# Antibody design against a GIY-YIG domain protein

This site on a GIY-YIG domain-containing protein from Hyphomicrobiales mixes aromatic and aliphatic side chains with exposed loop backbone and an aspartate. A binder has to cover the nonpolar surface without burying polar groups unpaired. All structures and binding effects here come from computation, not experiment.

Target sequence: MSNLPFRPYTSVSPPTILWHGQSGVRYPFELWPIGTVFRDHPGVYIFCKPAANGNWDAVYIGETKSFQSRLTDGLAQHHQWVSIVHCGASHLCVMHVPGGLTLRERIETDLRRHIKTPCNLQ

Starting antibody Fv: VH: QVQLVQSGAEVKKPGSSVKVSCKASGGSILFLFFIWVRQAPGQGLEWMGRIMLNSGFANYAQKFQGRVTITADKSTTTAYMELSSLRSEDTAVYYCARANFAIIALVLEDWGQGTLVTVSS VL: DIQMTQSPSTLSASVGDRVTITCRASQSIGKLLAWYQQKPGKAPKLLIYKASTLQSGVPSRFSGSGSGTEFTLTISSLQPDDFATYYCQQTVVQPSTFGQGTKLEIK

The predicted pose of the binder on its target:
Amino acid sequence: MSNLPFRPYTSVSPPTILWHGQSGVRYPFELWPIGTVFRDHPGVYIFCKPAANGNWDAVYIGETKSFQSRLTDGLAQHHQWVSIVHCGASHLCVMHVPGGLTLRERIETDLRRHIKTPCNLQ
Amino acid sequence: QVQLVQSGAEVKKPGSSVKVSCKASGGSILFLFFIWVRQAPGQGLEWMGRIMLNSGFANYAQKFQGRVTITADKSTTTAYMELSSLRSEDTAVYYCARANFAIIALVLEDWGQGTLVTVSS
Amino acid sequence: DIQMTQSPSTLSASVGDRVTITCRASQSIGKLLAWYQQKPGKAPKLLIYKASTLQSGVPSRFSGSGSGTEFTLTISSLQPDDFATYYCQQTVVQPSTFGQGTKLEIK
Repeated sequence: MSNLPFRPYTSVSPPTILWHGQSGVRYPFELWPIGTVFRDHPGVYIFCKPAANGNWDAVYIGETKSFQSRLTDGLAQHHQWVSIVHCGASHLCVMHVPGGLTLRERIETDLRRHIKTPCNLQ
Repeated sequence: QVQLVQSGAEVKKPGSSVKVSCKASGGSILFLFFIWVRQAPGQGLEWMGRIMLNSGFANYAQKFQGRVTITADKSTTTAYMELSSLRSEDTAVYYCARANFAIIALVLEDWGQGTLVTVSS
Repeated sequence: DIQMTQSPSTLSASVGDRVTITCRASQSIGKLLAWYQQKPGKAPKLLIYKASTLQSGVPSRFSGSGSGTEFTLTISSLQPDDFATYYCQQTVVQPSTFGQGTKLEIK
């Protein structure tokens, strides 16, 4: 039930990418092209680009109370947008995280501690 | 204000290919999606595909998948659309347009002048 | 793909008239709808995005409304410059489909 309200306005199921945190937790993210219209849901996001062997390189890891506000309406106003674009990001990974800011920040931190993003500040 | 200037009209035979260019200048061009839309004579607008200038990542409408290739050259801020295996029903005006990332990536704020491609035997 | 259907296909009106053009989506698109004006031989021009937000430089006699699946474009007092073809576009998902158009003609 909760998966349907958070998804973009399409019936196509996106690929799932597992990102690993420093804690050992494996977080399931949905992979979408940059410019996808997202609904108003909170969570953690990763700007990424293709890597060798069909893998993905992370460019920037963040959290938001609203995917719609951060990743759709306000995309070009993202304070790291210039850096994200210069690093060649082409896609977004998103994971819906209800439950408030503390949980989103904990997940964001766990991911940032494990995942290197050498093109961007963390 | 972004200006989009397209290459000139072309006459093509069935089975051939066409490559239309679209050069952007002015305004903030760092954040460009180039979108290609066509319009057959007397018909409506048909979204073909897009490319993000900086990443080079392109997406296509299913109808054109396999026949269309959209590319971009960051150094000249120019996008290209190549349509292969042309048929008479591909006769249309081909437009490039710019999406504004500050609004919605699919909203077409600026448009090129259009390029008429005529496919005739 | 999301189908966009406009009505009417052709509309005849006089200068000074209030006109309304409708656009229906085959599924809910929230408020993510744009309107374009196109005159013969010219590229389309963006009028409205997000259903009701006027693009810079567009006269205030143009307005838009709606959400979900049904949307309207209204011209409150038709001017000679407004005779054109109008297109709606869903701006929610690729391919970003357009309505078939509404031709607004002088009565």

Numbering is sequential along each chain. Antibody residues are marked heavy or light, and all others belong to the target.

## The Ile34 loop and its surroundings

The first mutant, heavy F33Y, I103L and I104G, scores far below the starting sequence. Heavy Phe33 in CDR-H1 originally rests on Ile34 and Gly35, while both CDR-H3 isoleucines graze Thr72 and Asp73. An added hydroxyl or a more flexible loop could be responsible, but the mutant cannot be placed reliably on the target.

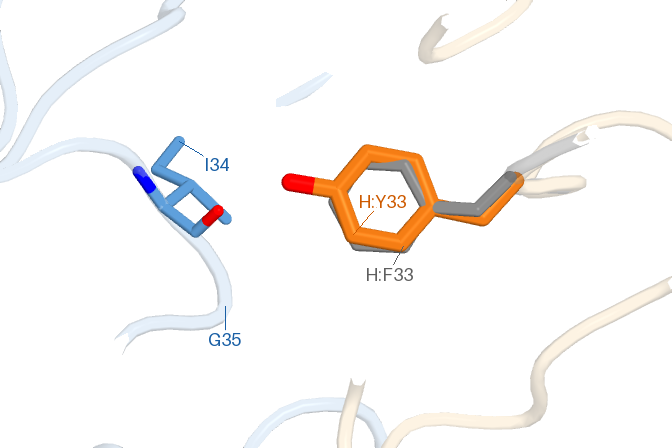
Heavy F33Y is overlaid on the starting pose, with the old side chain gray, the new one orange, and target Ile34 and Gly35 blue. Each close-up shows one of several predicted models, with close polar atoms joined by dashes; the text follows the consensus of the predictions, so the two can differ.

Heavy L30Q with light V93Q and P95E is expected to enhance affinity and becomes the parent sequence. In CDR-H1, heavy Gln30 trades packing against Val82 for a glancing contact with Val85. In CDR-L3, light Gln93 only skims Tyr9 and Thr10, where valine packed against Thr10, and light position 95 remains out of steady contact. Heavy Leu106 gains packing against Val37, but the contacts do not clearly explain the improvement.

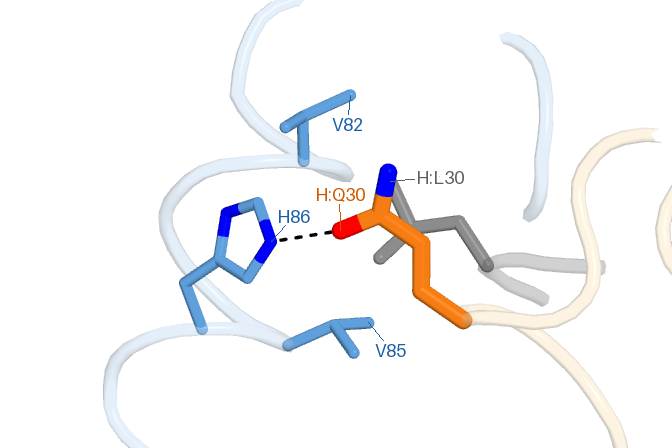
Heavy L30Q is shown with target Val82, Val85 and His86.

Combining heavy Q30I and A105P with light V92A leaves predicted affinity about the same, so the parent sequence stays. Heavy Ile30 brushes Val82 and His86 instead of Val85. Heavy Pro105 in CDR-H3 keeps the Gly35 contact and light Ala92 in CDR-L3 keeps Tyr9, suggesting that these compact substitutes suffice.

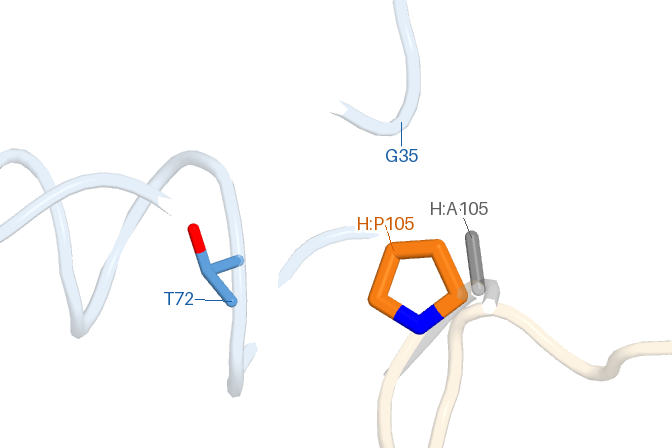
Heavy A105P appears beside target Gly35 and Thr72.

With heavy F33L, R50I, M52V and F101D, the modelled interaction gets much weaker, and no dependable pose emerges. In the parent sequence, heavy Phe33 and Met52 lie against Ile34, whose backbone hydrogen-bonds to heavy Arg50 in CDR-H2. Isoleucine cannot replace that side-chain bond. Heavy Phe101 in CDR-H3 covers Ala76 and Trp81, a surface that probably suits aspartate poorly.

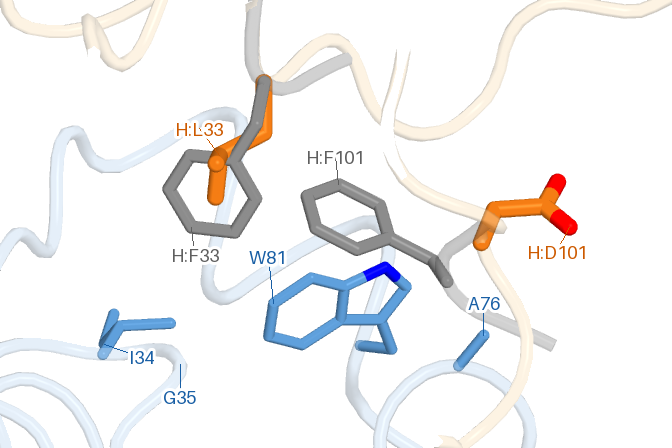
Heavy F101D and F33L are overlaid on the parent pose near target Ile34, Gly35, Ala76 and Trp81.

Heavy F33I and N54H with light S28A and L32G score level with the parent sequence and are not kept. Heavy His54 in CDR-H2 preserves packing against Val85, whereas heavy Ile33 loses Ile34 and Gly35. In CDR-L1, light Ala28 still grazes Tyr9, and light Gly32 gives up faint contacts with Tyr9 and Val37. The heavy Phe33 ring therefore appears dispensable here.

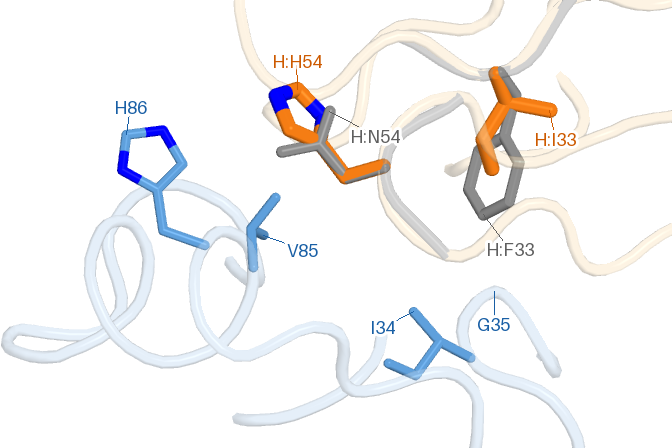
Heavy N54H and F33I are shown with target Ile34, Gly35, Val85 and His86.

## The Ser90 strand, Trp81 helix and Tyr9 loop

Heavy F57I and A102V plus light G30S are expected to reduce affinity. In CDR-H2, heavy Ile57 retains Ser90 and His91 but exchanges Pro33 for Pro50. Heavy Val102 loses a marginal contact with Gln77, light Ser30 skims Tyr9 as glycine did, and heavy Phe31 comes off Trp81. A flat ring may fit the strand better than a branched side chain.

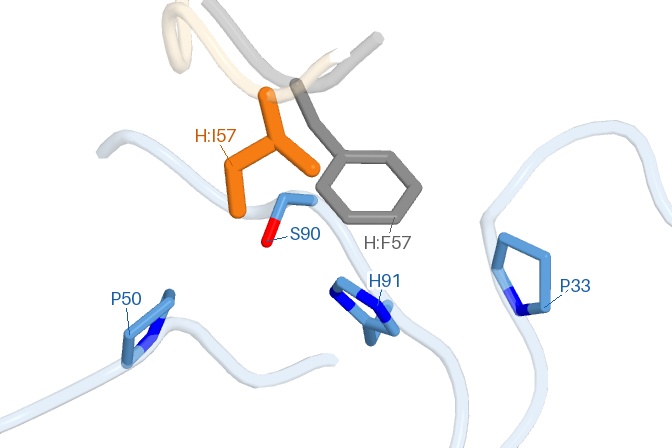
Heavy F57I is drawn with target Pro33, Pro50, Ser90 and His91.

Heavy F31M and S55V with light S28Y and L32Y produce no clear change in predicted affinity and are set aside. Both tyrosines turn faint Tyr9 contacts into packing, and light Tyr32 also hydrogen-bonds to Gln68 and Asp73. Light Lys31 gains a salt bridge to Asp73, and heavy Val55 reaches Gly88 as well as Ser90. However, heavy Met31 loses the phenylalanine's contacts with Trp81, Val82 and Val85, and heavy Leu106 leaves Val37. Gains and losses may cancel.

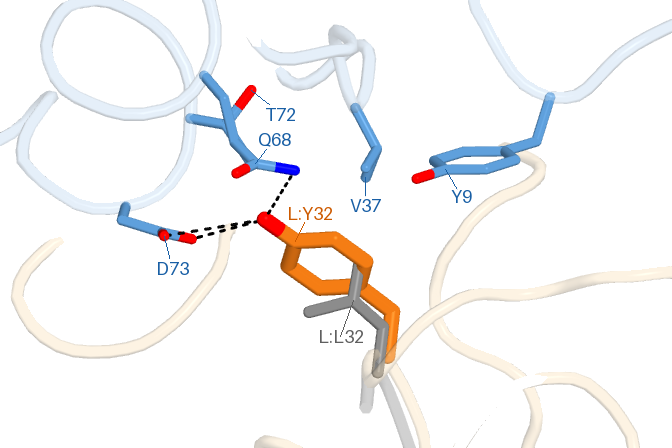
Light L32Y is shown among target Tyr9, Val37, Gln68, Thr72 and Asp73.

The mutant carrying heavy F33W and M52L with light S28D and L32S scores below the parent sequence. Heavy Trp33 only grazes Ile34, heavy Leu52 leaves it for slight contact with Ala89 and Ser90, and the heavy Arg50 hydrogen bond disappears. Light Asp28 packs against Tyr9, but light Ser32 merely brushes Val37, and heavy-chain packing on Ser90 and Val37 is lost. The bulky indole may disturb the fit around Ile34.

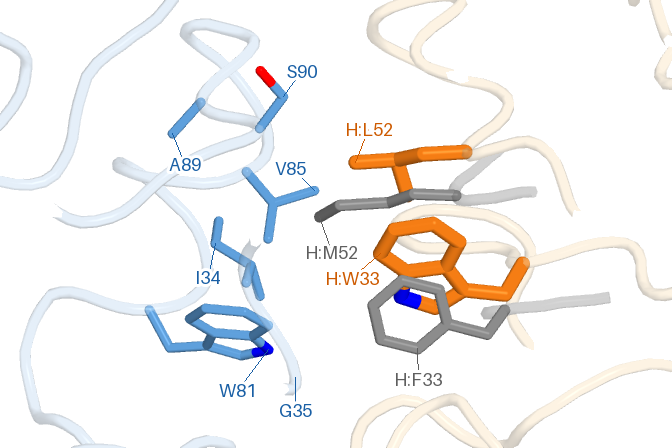
Heavy M52L and F33W appear with target Ile34, Gly35, Trp81, Val85, Ala89 and Ser90.

Heavy F31L, F33E and R50M are expected to reduce affinity sharply. Without a trustworthy pose, the new contacts are unknown. Placing a carboxylate where phenylalanine covered Ile34, while removing the donor to that residue's backbone, is a plausible cause.

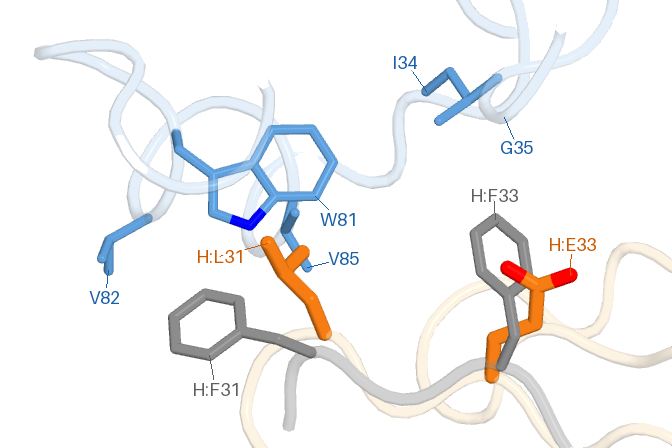
Heavy F31L and F33E are overlaid on the parent pose beside target Ile34, Gly35, Trp81, Val82 and Val85.

When heavy F31W and R50Q accompany light L32D, the modelled interaction becomes far weaker and its geometry uncertain. Tryptophan may crowd the Trp81 helix, and aspartate brings charge near Tyr9 and Val37. Glutamine can donate a hydrogen bond, but may lack arginine's reach to the Ile34 backbone.

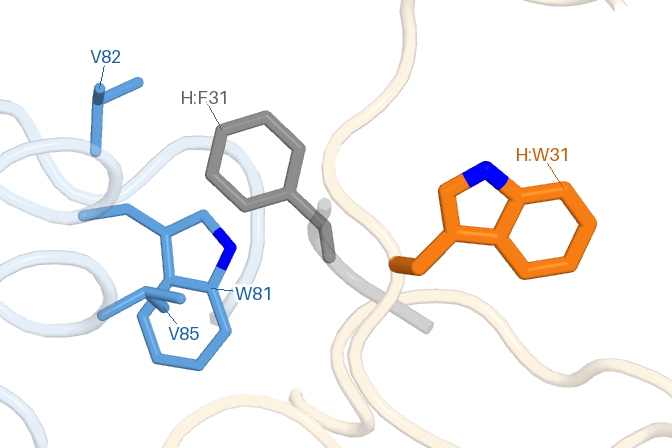
Heavy F31W is overlaid on the parent pose with target Trp81, Val82 and Val85.

## CDR-L3 and CDR-H3

Heavy A102S and L106N with light V92A and Q94I score above the parent sequence, and all are carried forward. Light Ile94 packs against Pro33 and Thr36, which glutamine only skimmed, so better nonpolar coverage may contribute. Light Ala92 retains Tyr9, and light Leu32 settles onto Tyr9 and Val37, as in the earlier mutant containing light V92A. Heavy Ser102 keeps loose contacts around Gln77. The gain comes despite heavy Asn106 losing Val37 and heavy Phe31 losing Trp81.

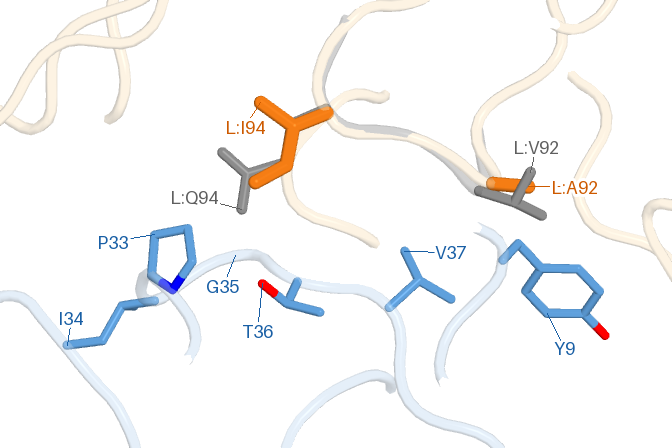
Light Q94I and V92A are shown with target Tyr9 and Pro33 through Val37.

Heavy F31L, F101T and I104S leave the modelled interaction essentially unchanged and are not adopted. Heavy Thr101 just brushes Ala76 and Trp81, where phenylalanine packed against both as well as Ile34 and Leu75. Heavy Leu31 and Ser104 have no persistent contacts. These losses make the neutral outcome hard to explain.

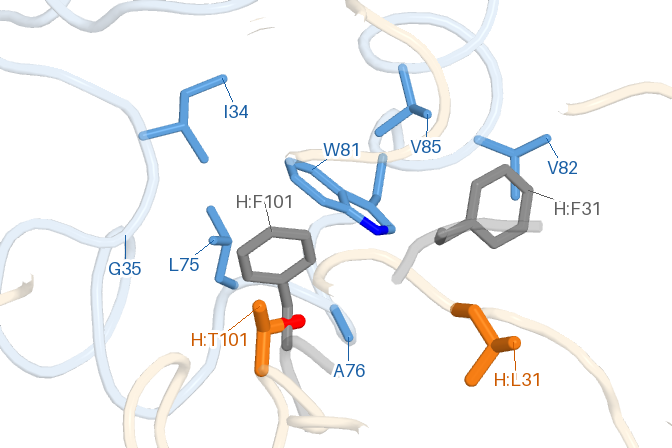
Heavy F101T and F31L appear with target Ile34, Leu75, Ala76, Trp81, Val82 and Val85.

For heavy F57L, F101I and A105Q, predicted affinity falls. Heavy Leu57 keeps Ser90 and His91, while heavy Ile101 retains Leu75 and Trp81 but loses Ile34 and Ala76. Heavy Gln105 adds Leu75 to its Gly35 contact, and heavy Phe31 regains Trp81. Since threonine is tolerated at heavy position 101, the missing ring at heavy position 57 or the larger heavy Gln105 may matter more.

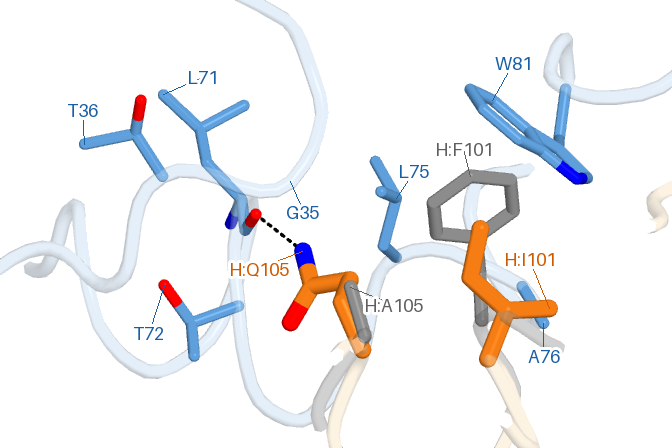
Heavy F101I and A105Q are drawn with target Gly35, Leu75, Ala76 and Trp81.

## CDR-H1 and CDR-H2

Heavy F31L, M52R, N54I and F57P score far below the parent sequence, with no reliable placement on the target. Arginine introduces charge where methionine lay against Ile34, and proline removes the ring over Ser90 and His91 while constraining CDR-H2. Either could be disruptive, though neither is tested alone.

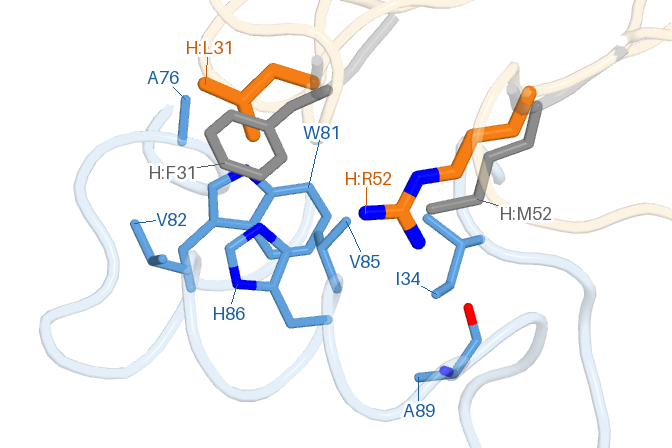
Heavy M52R and F31L are overlaid on the parent pose near target Ile34, Trp81, Val82 and Val85.

With heavy F31A and M52I plus light T53N, the modelled interaction gets stronger, and this mutant becomes the parent sequence. Heavy Ala31 meets Trp81 and Val85 instead of Val82 and Val85, and heavy Ile52 packs against Ser90 instead of Ile34. Heavy Phe33 now reaches Trp81, and heavy Ser55 shifts from Ser90 to Gly88. Light position 53 in CDR-L2 has no stable contact before or after, so heavy-chain repacking is the likelier explanation.

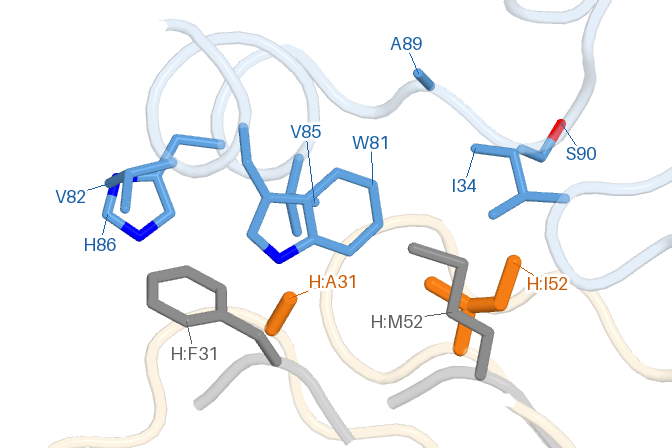
Heavy F31A and M52I are shown with target Ile34, Trp81, Val82, Val85 and Ser90.

## The whole interface

That mutant is the best overall and scores far above the start. It carries heavy L30Q, F31A, M52I, A102S and L106N, and light T53N, V92A, V93Q, Q94I and P95E.

Final sequence: VH: QVQLVQSGAEVKKPGSSVKVSCKASGGSIQALFFIWVRQAPGQGLEWMGRIILNSGFANYAQKFQGRVTITADKSTTTAYMELSSLRSEDTAVYYCARANFSIIANVLEDWGQGTLVTVSS VL: DIQMTQSPSTLSASVGDRVTITCRASQSIGKLLAWYQQKPGKAPKLLIYKASNLQSGVPSRFSGSGSGTEFTLTISSLQPDDFATYYCQQTAQIESTFGQGTKLEIK

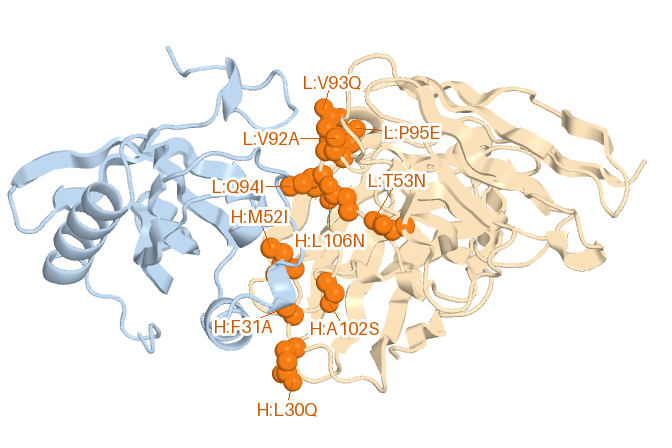
The final complex shows the target in pale blue, the antibody in pale orange, and side chains that differ from the start as orange spheres.

The predictions favor a long hydrogen-bond donor, heavy Arg50, at the Ile34 backbone, and an aromatic ring, heavy Phe57, over Ser90 and His91. Every mutant replacing either scores lower, although always alongside other mutations. Around Trp81, the favored arrangement combines small heavy Ala31 with heavy Phe33 and Phe101, each of which tolerates a smaller substitute in one mutant. Branched heavy Ile52 covers Ser90.

Nonpolar light Leu32, Ala92 and Ile94 suit Tyr9 and the loop from Pro33 to Val37. Polar contacts complete this confidently modelled interface: light Lys50 pairs with Asp73, light Gln93 bonds to the Tyr9 backbone, heavy Ser102 bonds to Gln77, and the CDR-H3 backbone pairs with that of Gly74 through Ala76.

With the caveat that mutations come in groups, the predictions argue against charge at heavy positions 33, 52 and 101, larger aromatics at heavy positions 31 and 33, and the backbone-altering heavy F57P and I104G. They do not consistently reward extra contacts.